# Shaping a minibinder interface for a helix-turn-helix regulator

The target is a helix-turn-helix transcriptional regulator from Bacillota.

Target sequence: MEHHETLGMIVKKSRQNKKLRQIEVSKSASISRNYLSDIENDRYTPSLKTFIRLASVLELDLNLLIKMTEIQVNKREEDSKCTIS

Starting minibinder: SFEELDEILLRLLEKYGESSPETARRAARAARALYDDDPAASRRLEAGESPKVRLIIQLAMIKYVKMVLERRRRRAAQ

Predicted starting complex, target first:
């Protein structure tokens, strides 16, 4: 099921849609390729400067990111409210 | 400015029921580290916060970045 996408999934998808390699994007964003890989695989949250650069290079849809992240938070809130069923 | 990010973060923490003083202080420190490009920021966030709070911080960051980029577009158009 794909009701929600993580930050990393959206970053990776945006890069692939532009047909860019990780090394190209990481160079443009002034980060290591490994750091970009960690971001794309949801191992790290990017710092502010990194995020601004990635959003600019990849033309990230920030409204989509907000929506998908809100869905994830709402899922966690529902799970944490003692099994609201 | 960081005050703007912090304001967004605090509102989201309240919205999602994570506004205890201890949680708010930790989340603000994590957000500050991300704001300042502290190289350890991501590790501290992953090690120190619940999955829900990590997502709330992430959401605050996205909203802040949207605001920054909208401001940059407006300044370029003046």
């Amino acid at each position: 099921m794909e009701h929600h996408e993580t930050l990393g999934m959206i970053v990776k998808k945006s890069r692939q849609n532009k047909k860019l390699r990780q090394i190209e994007v990481s160079k443009s964003a002034s980060i290591s390729r490994n750091y970009l890989s960690d971001i794309e695989n949801d191992r790290y949250t990017p710092s502010l400067k990194t995020f601004i650069r990635l959003a600019s290079v990849l033309e990230l849809d920030l409204n989509l990111l907000i929506k998908m992240t809100e869905i994830q938070v709402n899922k966690r809130e529902e799970d944490s409210k003692c099994t609201i069923s | 400015s960081f005050e703007e990010l912090d304001e967004i973060l605090l509102r989201l923490l309240e919205k999602y029921g994570e506004s205890s003083p201890e949680t708010a202080r930790r989340a603000a420190r994590a957000a500050r580290a991300l704001y300042d490009d502290d190289p350890a920021a991501s590790r501290r966030l992953e090690a120190g916060e619940s999955p829900k709070v990590r997502l709330i911080i992430q959401l605050a960051m996205i909203k802040y970045v949207k605001m920054v980029l909208e401001r940059r577009r407006r300044r370029a158009a003046q």

All structures and outcomes described here come from computational predictions assessed at the binding interface, and none has been measured.

## The binder's loop and fourth helix

The first variant applies D37Q, P51Q, K52R and K63W to the starting design, and predicted binding is essentially unchanged. In the binder's loop, Q37 keeps the hydrogen bonds that aspartate makes to target S47 and the K49 backbone, suggesting that a negative charge is dispensable here. On helix 4, Q51 still rests against target R76, R52 adds a hydrogen bond to the backbone of target V73, and W63 lies on target I66 as lysine does. The starting sequence remains the working design.

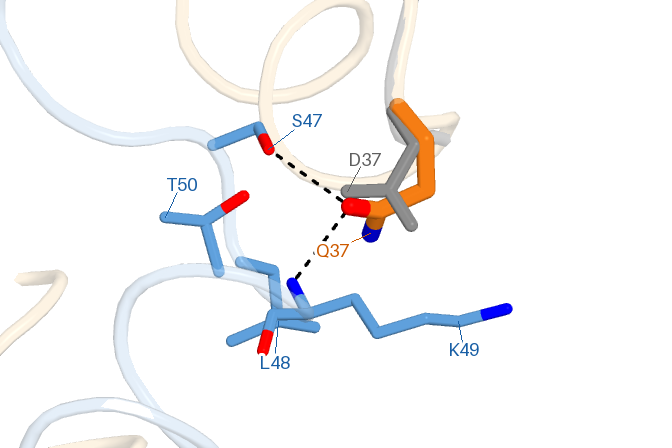
D37Q is shown beside target S47, L48, K49 and T50, with the old side chain gray, the new one orange and the target's residues blue. In every panel, a dashed line is a polar contact in that particular model; the text counts only contacts that most of the models share.

With Y35I, D37V, I62Y and K63L, predicted binding is far weaker. The variant cannot be placed reliably on the target, so only the old contacts offer clues. Valine cannot reproduce the side-chain hydrogen bonds of binder D37, and tyrosine may be too large for the space that binder I62 occupies among target F51, L65 and I66.

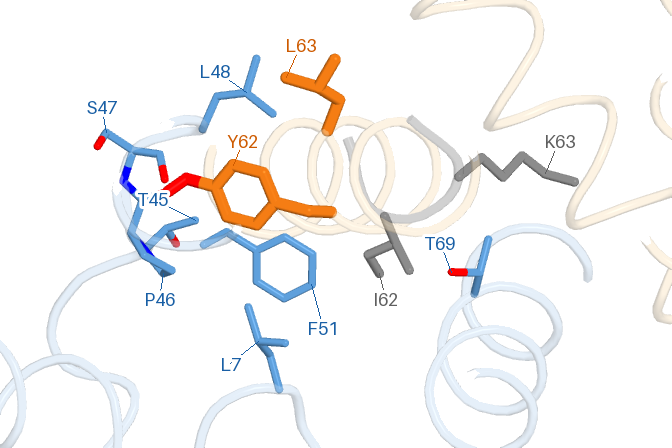
I62Y and K63L are shown with target residues including L7, L48, F51 and T69.

Combining Y35N, R43K, P51V and K66H leaves the modelled interaction about as strong as before. Binder N35, on helix 2, largely gives up tyrosine's contact with target L48, while K43, on helix 3, gains a hydrogen bond to target Y44. Binder V51 stays against target R76, and H66 preserves the hydrogen bond to target N63 while also reaching I66. Gains and losses may cancel, and none of these edits is kept.

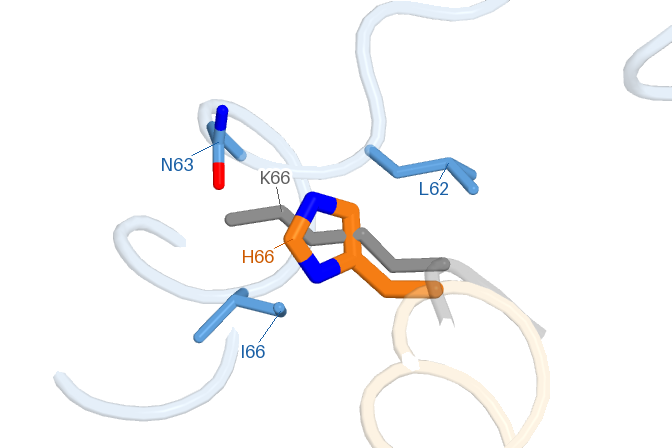
K66H is shown beside target L62, N63 and I66.

The variant carrying R43Q, L55T, M61L and I62A is a better predicted binder. On helix 4, L61 touches both target L48 and F51, where methionine reaches only L48. Binder A62 keeps target F51 but relinquishes L65 and I66. A smaller residue here may let the helix settle more comfortably on this hydrophobic surface. Binder T55 retains target Q72 and V73, Q43 adds a hydrogen bond to target Y44, and the unedited K52 gains a salt bridge with target E77. No single edit can take the credit, and all four enter the working design.

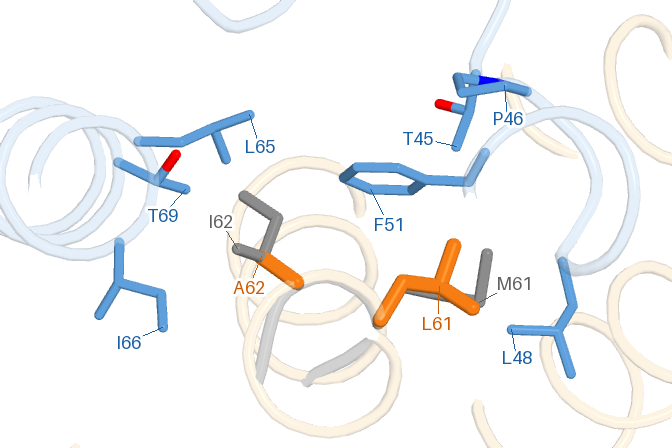
I62A and M61L are shown with target residues including L48, F51, L65 and I66.

## The hydrophobic surface around target F51

Introducing Y35V, Y64S, V65I and K66Y into this new working design is predicted to impair binding severely. No dependable bound arrangement emerges. Binder Y35 and Y64 both lie against target L48, so shrinking them together plausibly uncovers that leucine. The bulkier replacements at binder positions 65 and 66 may also crowd the surface around target L62.

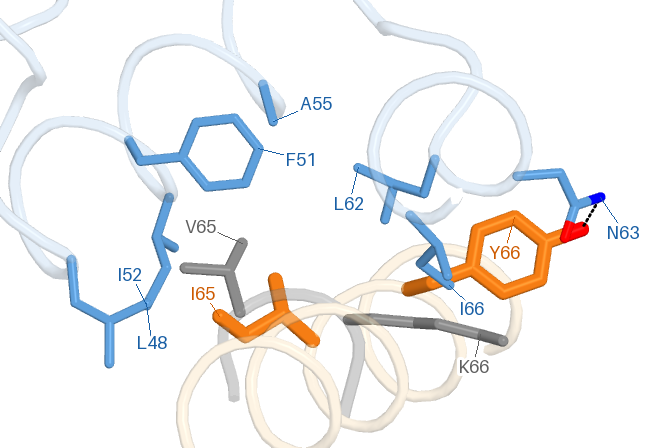
V65I and K66Y are shown with target residues including F51, I52, L62 and N63.

The modelled interaction also gets much weaker with S42N, Q43Y, V65L and K66N. On helix 3, N42 lacks serine's hydrogen bond to target Y35, and Y43 loses glutamine's hold on target Y44. The salt bridge from binder K52 to target E77 disappears too. Binder L65 and N66 keep the partners of their predecessors, including the hydrogen bond to target N63, so the contacts do not reveal whether those two edits contribute.

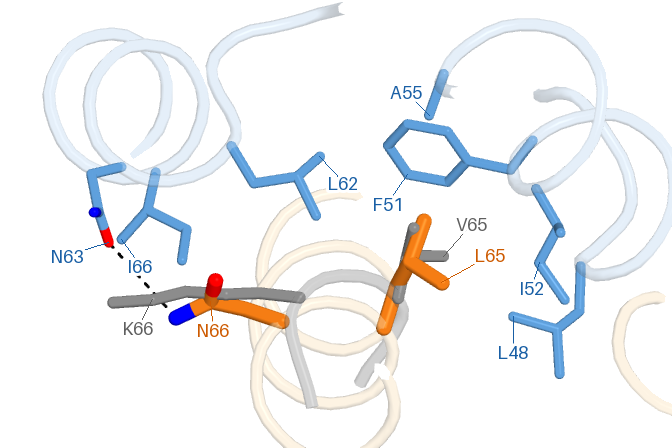
V65L and K66N are shown near target F51, I52, L62, N63 and I66.

S42L, E46D, L61Y and R72E together give a far poorer predicted binder. Binder Y61 makes new hydrogen bonds to the target backbone at P46, S47 and L48, yet neighbouring A62 loses target F51, as though the ring displaces the helix. On helix 3, L42 has no hydroxyl to sustain serine's hydrogen bonds, and the shorter D46 loses glutamate's bond to target T45. Binder position 72, which only grazes target I52 as arginine, makes no stable contact as glutamate. New hydrogen bonds at one site can thus accompany a worse fit overall.

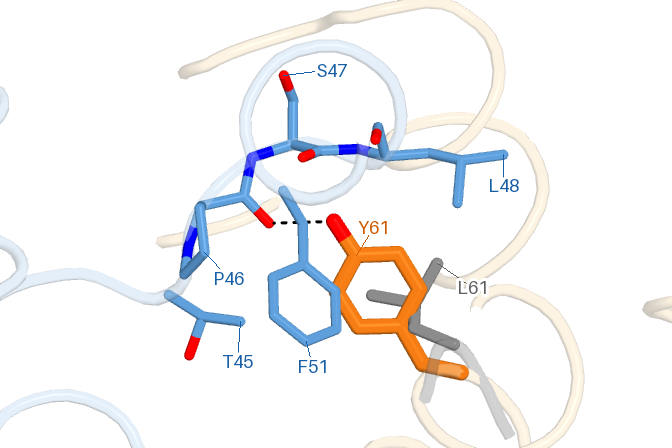
L61Y is shown beside target T45, P46, S47, L48 and F51.

A variant with L34M, K52R, T55A and A62I is predicted to bind more weakly. Restoring isoleucine at binder position 62 recovers target L65 and I66 and adds T69, but A55 loses most of threonine's contact with target Q72 and V73. Binder M34 shifts from target S47 to T45, R52 preserves the salt bridge with target E77, and helix 3 loses hydrogen bonds to target Y44 and T45. The result fits a preference for a small residue at binder position 62, although it does not isolate one.

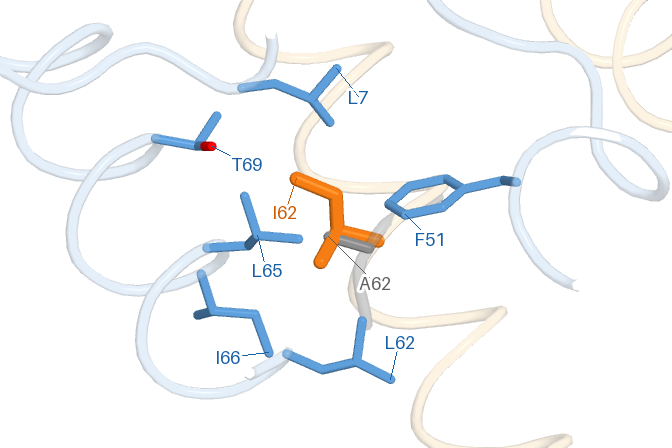
A62I is shown among target L7, F51, L62, L65, I66 and T69.

## The target's T45 loop and V73 helix

Predicted binding is much weaker after L34A, Q43R, T55Q and K63Y. Binder A34 keeps its backbone hydrogen bond with target L48, which needs no particular side chain, but no longer covers S47. Nearby, binder S42 and L45 lose contacts with the target loop, although R43 still bonds to target Y44. Binder Q55 gains hydrogen bonds to target Q72 and R76 while leaving V73, and Y63 replaces a salt bridge to target E70 with a hydrogen bond. The new polar contacts apparently fail to offset these losses.

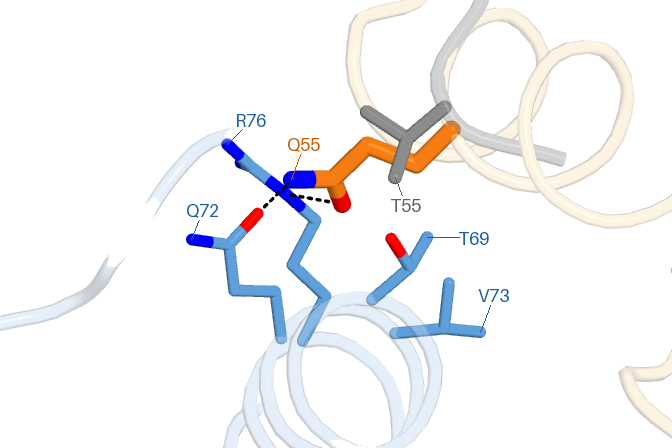
T55Q is shown with target T69, Q72, V73 and R76.

The edits Y16W, L34H, L59P and L61H are predicted to impair binding greatly, and the binder's position becomes uncertain. In the working design, L59 lies across target I66, T69 and E70. Proline lacks the backbone amide hydrogen that a helix relies on and probably distorts helix 4 here. The histidines also bring polarity to sites held by leucines near target L48. Any effect of enlarging binder Y16, which touches target V73 from helix 1, cannot be separated out.

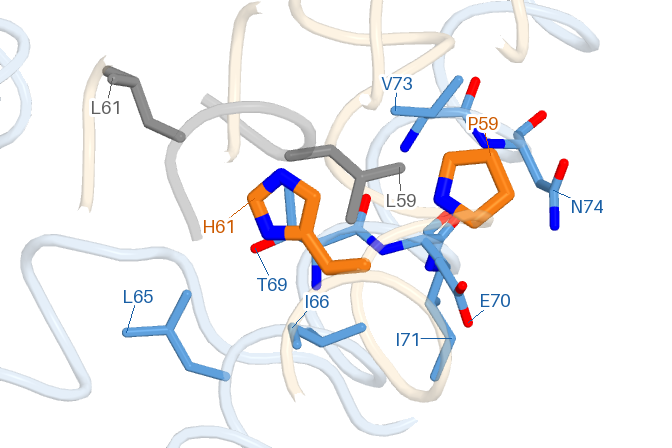
L61H and L59P are overlaid on the working design's pose, with target residues including I66, T69, E70 and V73.

With L34I, L45S, L59S and K63Y, the modelled interaction gets far weaker. Binder I34 adds side-chain contact with target L48, but both serines remove nonpolar surface. Binder S45 lets go of target T45, and S59 trades leucine's broad contact with target I66, T69 and E70 for a hydrogen bond to T69. Binder Y63 again forfeits the salt bridge to target E70. Lost packing on both the target's loop and its helix is a likely contributor.

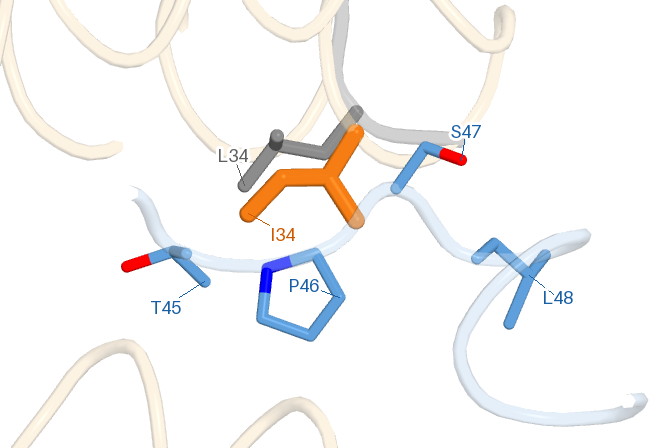
L34I is shown beside target T45, P46, S47 and L48.

Q43R, K52R, T55A and Q58L yield a poorer predicted binder. On helix 4, L58 reaches target L7 and T69 but cannot make glutamine's hydrogen bond to target T45. Binder R52 turns to target V73, abandoning R76 and the E77 salt bridge, while binder R43 keeps only a hydrogen bond with target Y44. Binder A55 retains target Q72 and V73 this time, so the lost polar links offer the more visible explanation.

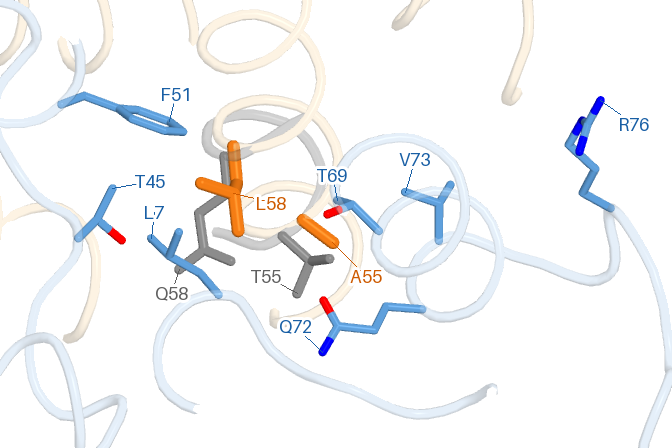
T55A and Q58L are shown with target residues including L7, T45, T69, Q72 and V73.

## The target helix from L48 to S56

The combination of Y16F, E46D, L61F and L69Y is predicted to bind far more weakly. Binder F16 still touches target V73, and Y69, late in helix 4, turns a marginal contact into packing on target A55, S56 and L62, with hydrogen bonds to the I52 and S56 backbones. However, binder D46 again loses target T45, and with another aromatic ring at position 61, A62 again loses target F51. Because E46D accompanies both L61Y and L61F, the effects of shortening one side chain and enlarging the other remain entangled.

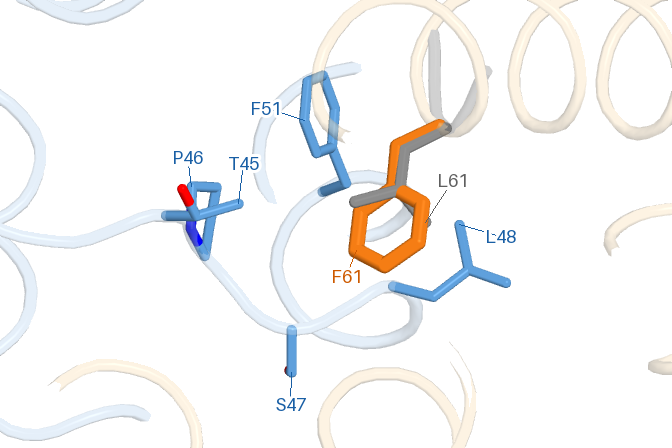
L61F is shown beside target T45, P46, S47, L48 and F51.

The combination of A30I, P39V, K52R and L69F is predicted to improve binding. Binder F69 spreads across target I52, A55, S56 and L62, a largely nonpolar patch that leucine only skims and that seems suited to a broad ring. On helix 3, V39 gains contact with target Y35, whereas position 30, on helix 2, has no stable target contact before or after. Binder R52 exchanges the salt bridge with target E77 for a hydrogen bond to the V73 backbone. Along the target loop, binder S42 and Q43 lose hydrogen bonds while R54 gains one to the backbone of target R43. All four edits join the working design, though their separate shares are unknown.

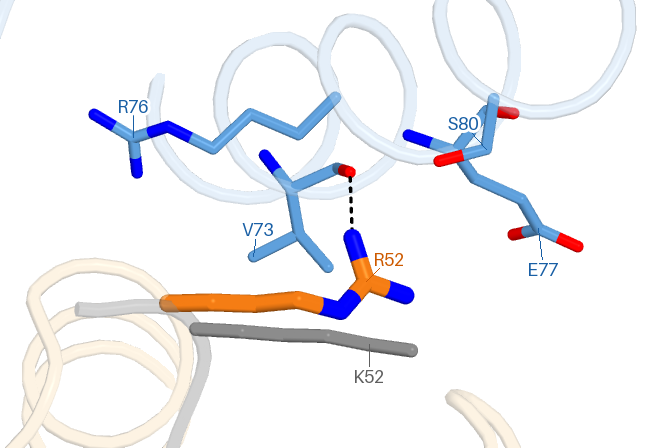
K52R is shown with target V73, R76, E77 and S80.

Against this updated working design, Q43R, E46L, V65A and F69L make predicted binding weaker. Binder A65 keeps only target F51 and L69 only target I52, thinning coverage of the hydrophobic patch. Binder L46 cannot form glutamate's hydrogen bonds to target T45, and Q58 loses its own bond to that residue. A new salt bridge from binder R43 to target D38 appears insufficient to compensate.

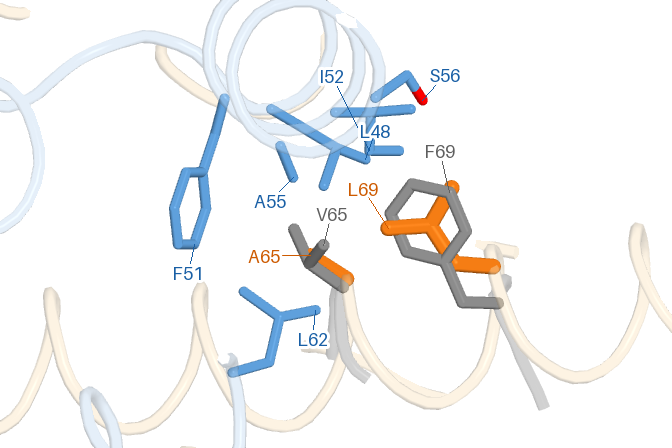
F69L and V65A are shown with target L48, F51, I52, A55, S56 and L62.

When L59I, L61D, K63R and Y64H are introduced, the modelled interaction gets much weaker. No trustworthy complex is predicted, but a plausible cause is the charged aspartate at binder position 61, where leucine sits against hydrophobic target L48 and F51. Histidine at binder position 64 may cover target L48 less well, and the conservative edits at 59 and 63, facing target I66 and E70, cannot be judged separately.

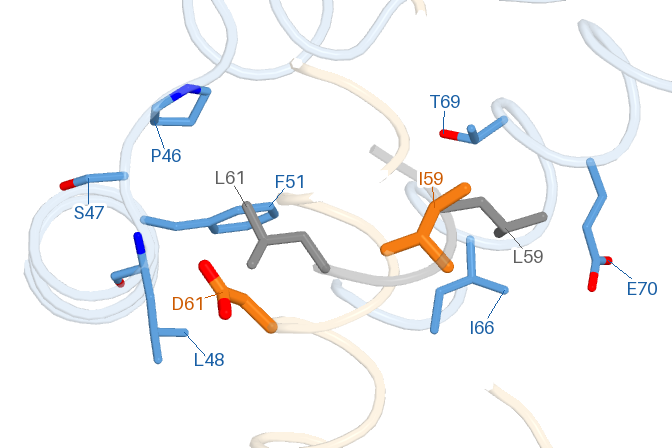
L59I and L61D are overlaid on the working design's pose, with target residues including L48, F51, I66 and T69.

## The interface as a whole

The best design overall carries A30I, P39V, R43Q, K52R, L55T, M61L, I62A and L69F. It is predicted to bind far more tightly than the starting design, and its interface is modelled with confidence.

Final sequence: SFEELDEILLRLLEKYGESSPETARRAARIARALYDDDVAASQRLEAGESPRVRTIIQLALAKYVKMVFERRRRRAAQ

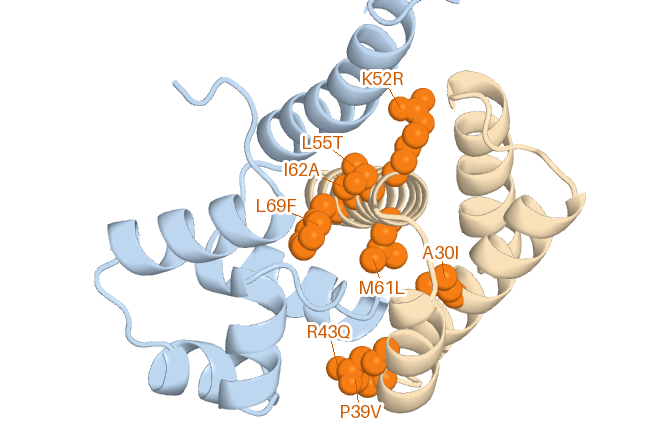
The whole final complex is shown with the target pale blue, the binder pale orange and the side chains that differ from the start as orange spheres.

The predictions favor a binder whose fourth helix closely matches the hydrophobic surface formed by target L48, F51, I52, L62 and I66. Since edits always come in groups, preferences at single positions are inferences. The favored binder pattern is leucine at 59 and 61, a small alanine at 62, valine at 65 and a broad phenylalanine at 69, with Y35 and Y64 covering target L48.

Around this core, the predictions favor polar side chains of suitable reach. Binder E46 and Q58 bond to target T45, D37 to target S47 and K49, K63 to target E70, and K66 to target N63. Binder T55 combines contact with target V73 and hydrogen bonds to Q72 and R76, while binder L34 supplies both loop packing and a backbone bond to target L48. Binder position 51 appears tolerant, and arginine at 52 has no consistent association with outcome.

The predictions disfavor combinations that put aromatic or charged residues at binder position 61, add bulk at 62, place proline or serine at 59, resize V65 or shorten E46. Above all, they favor keeping the hydrophobic core and the target loop engaged together over adding hydrogen bonds at any one site.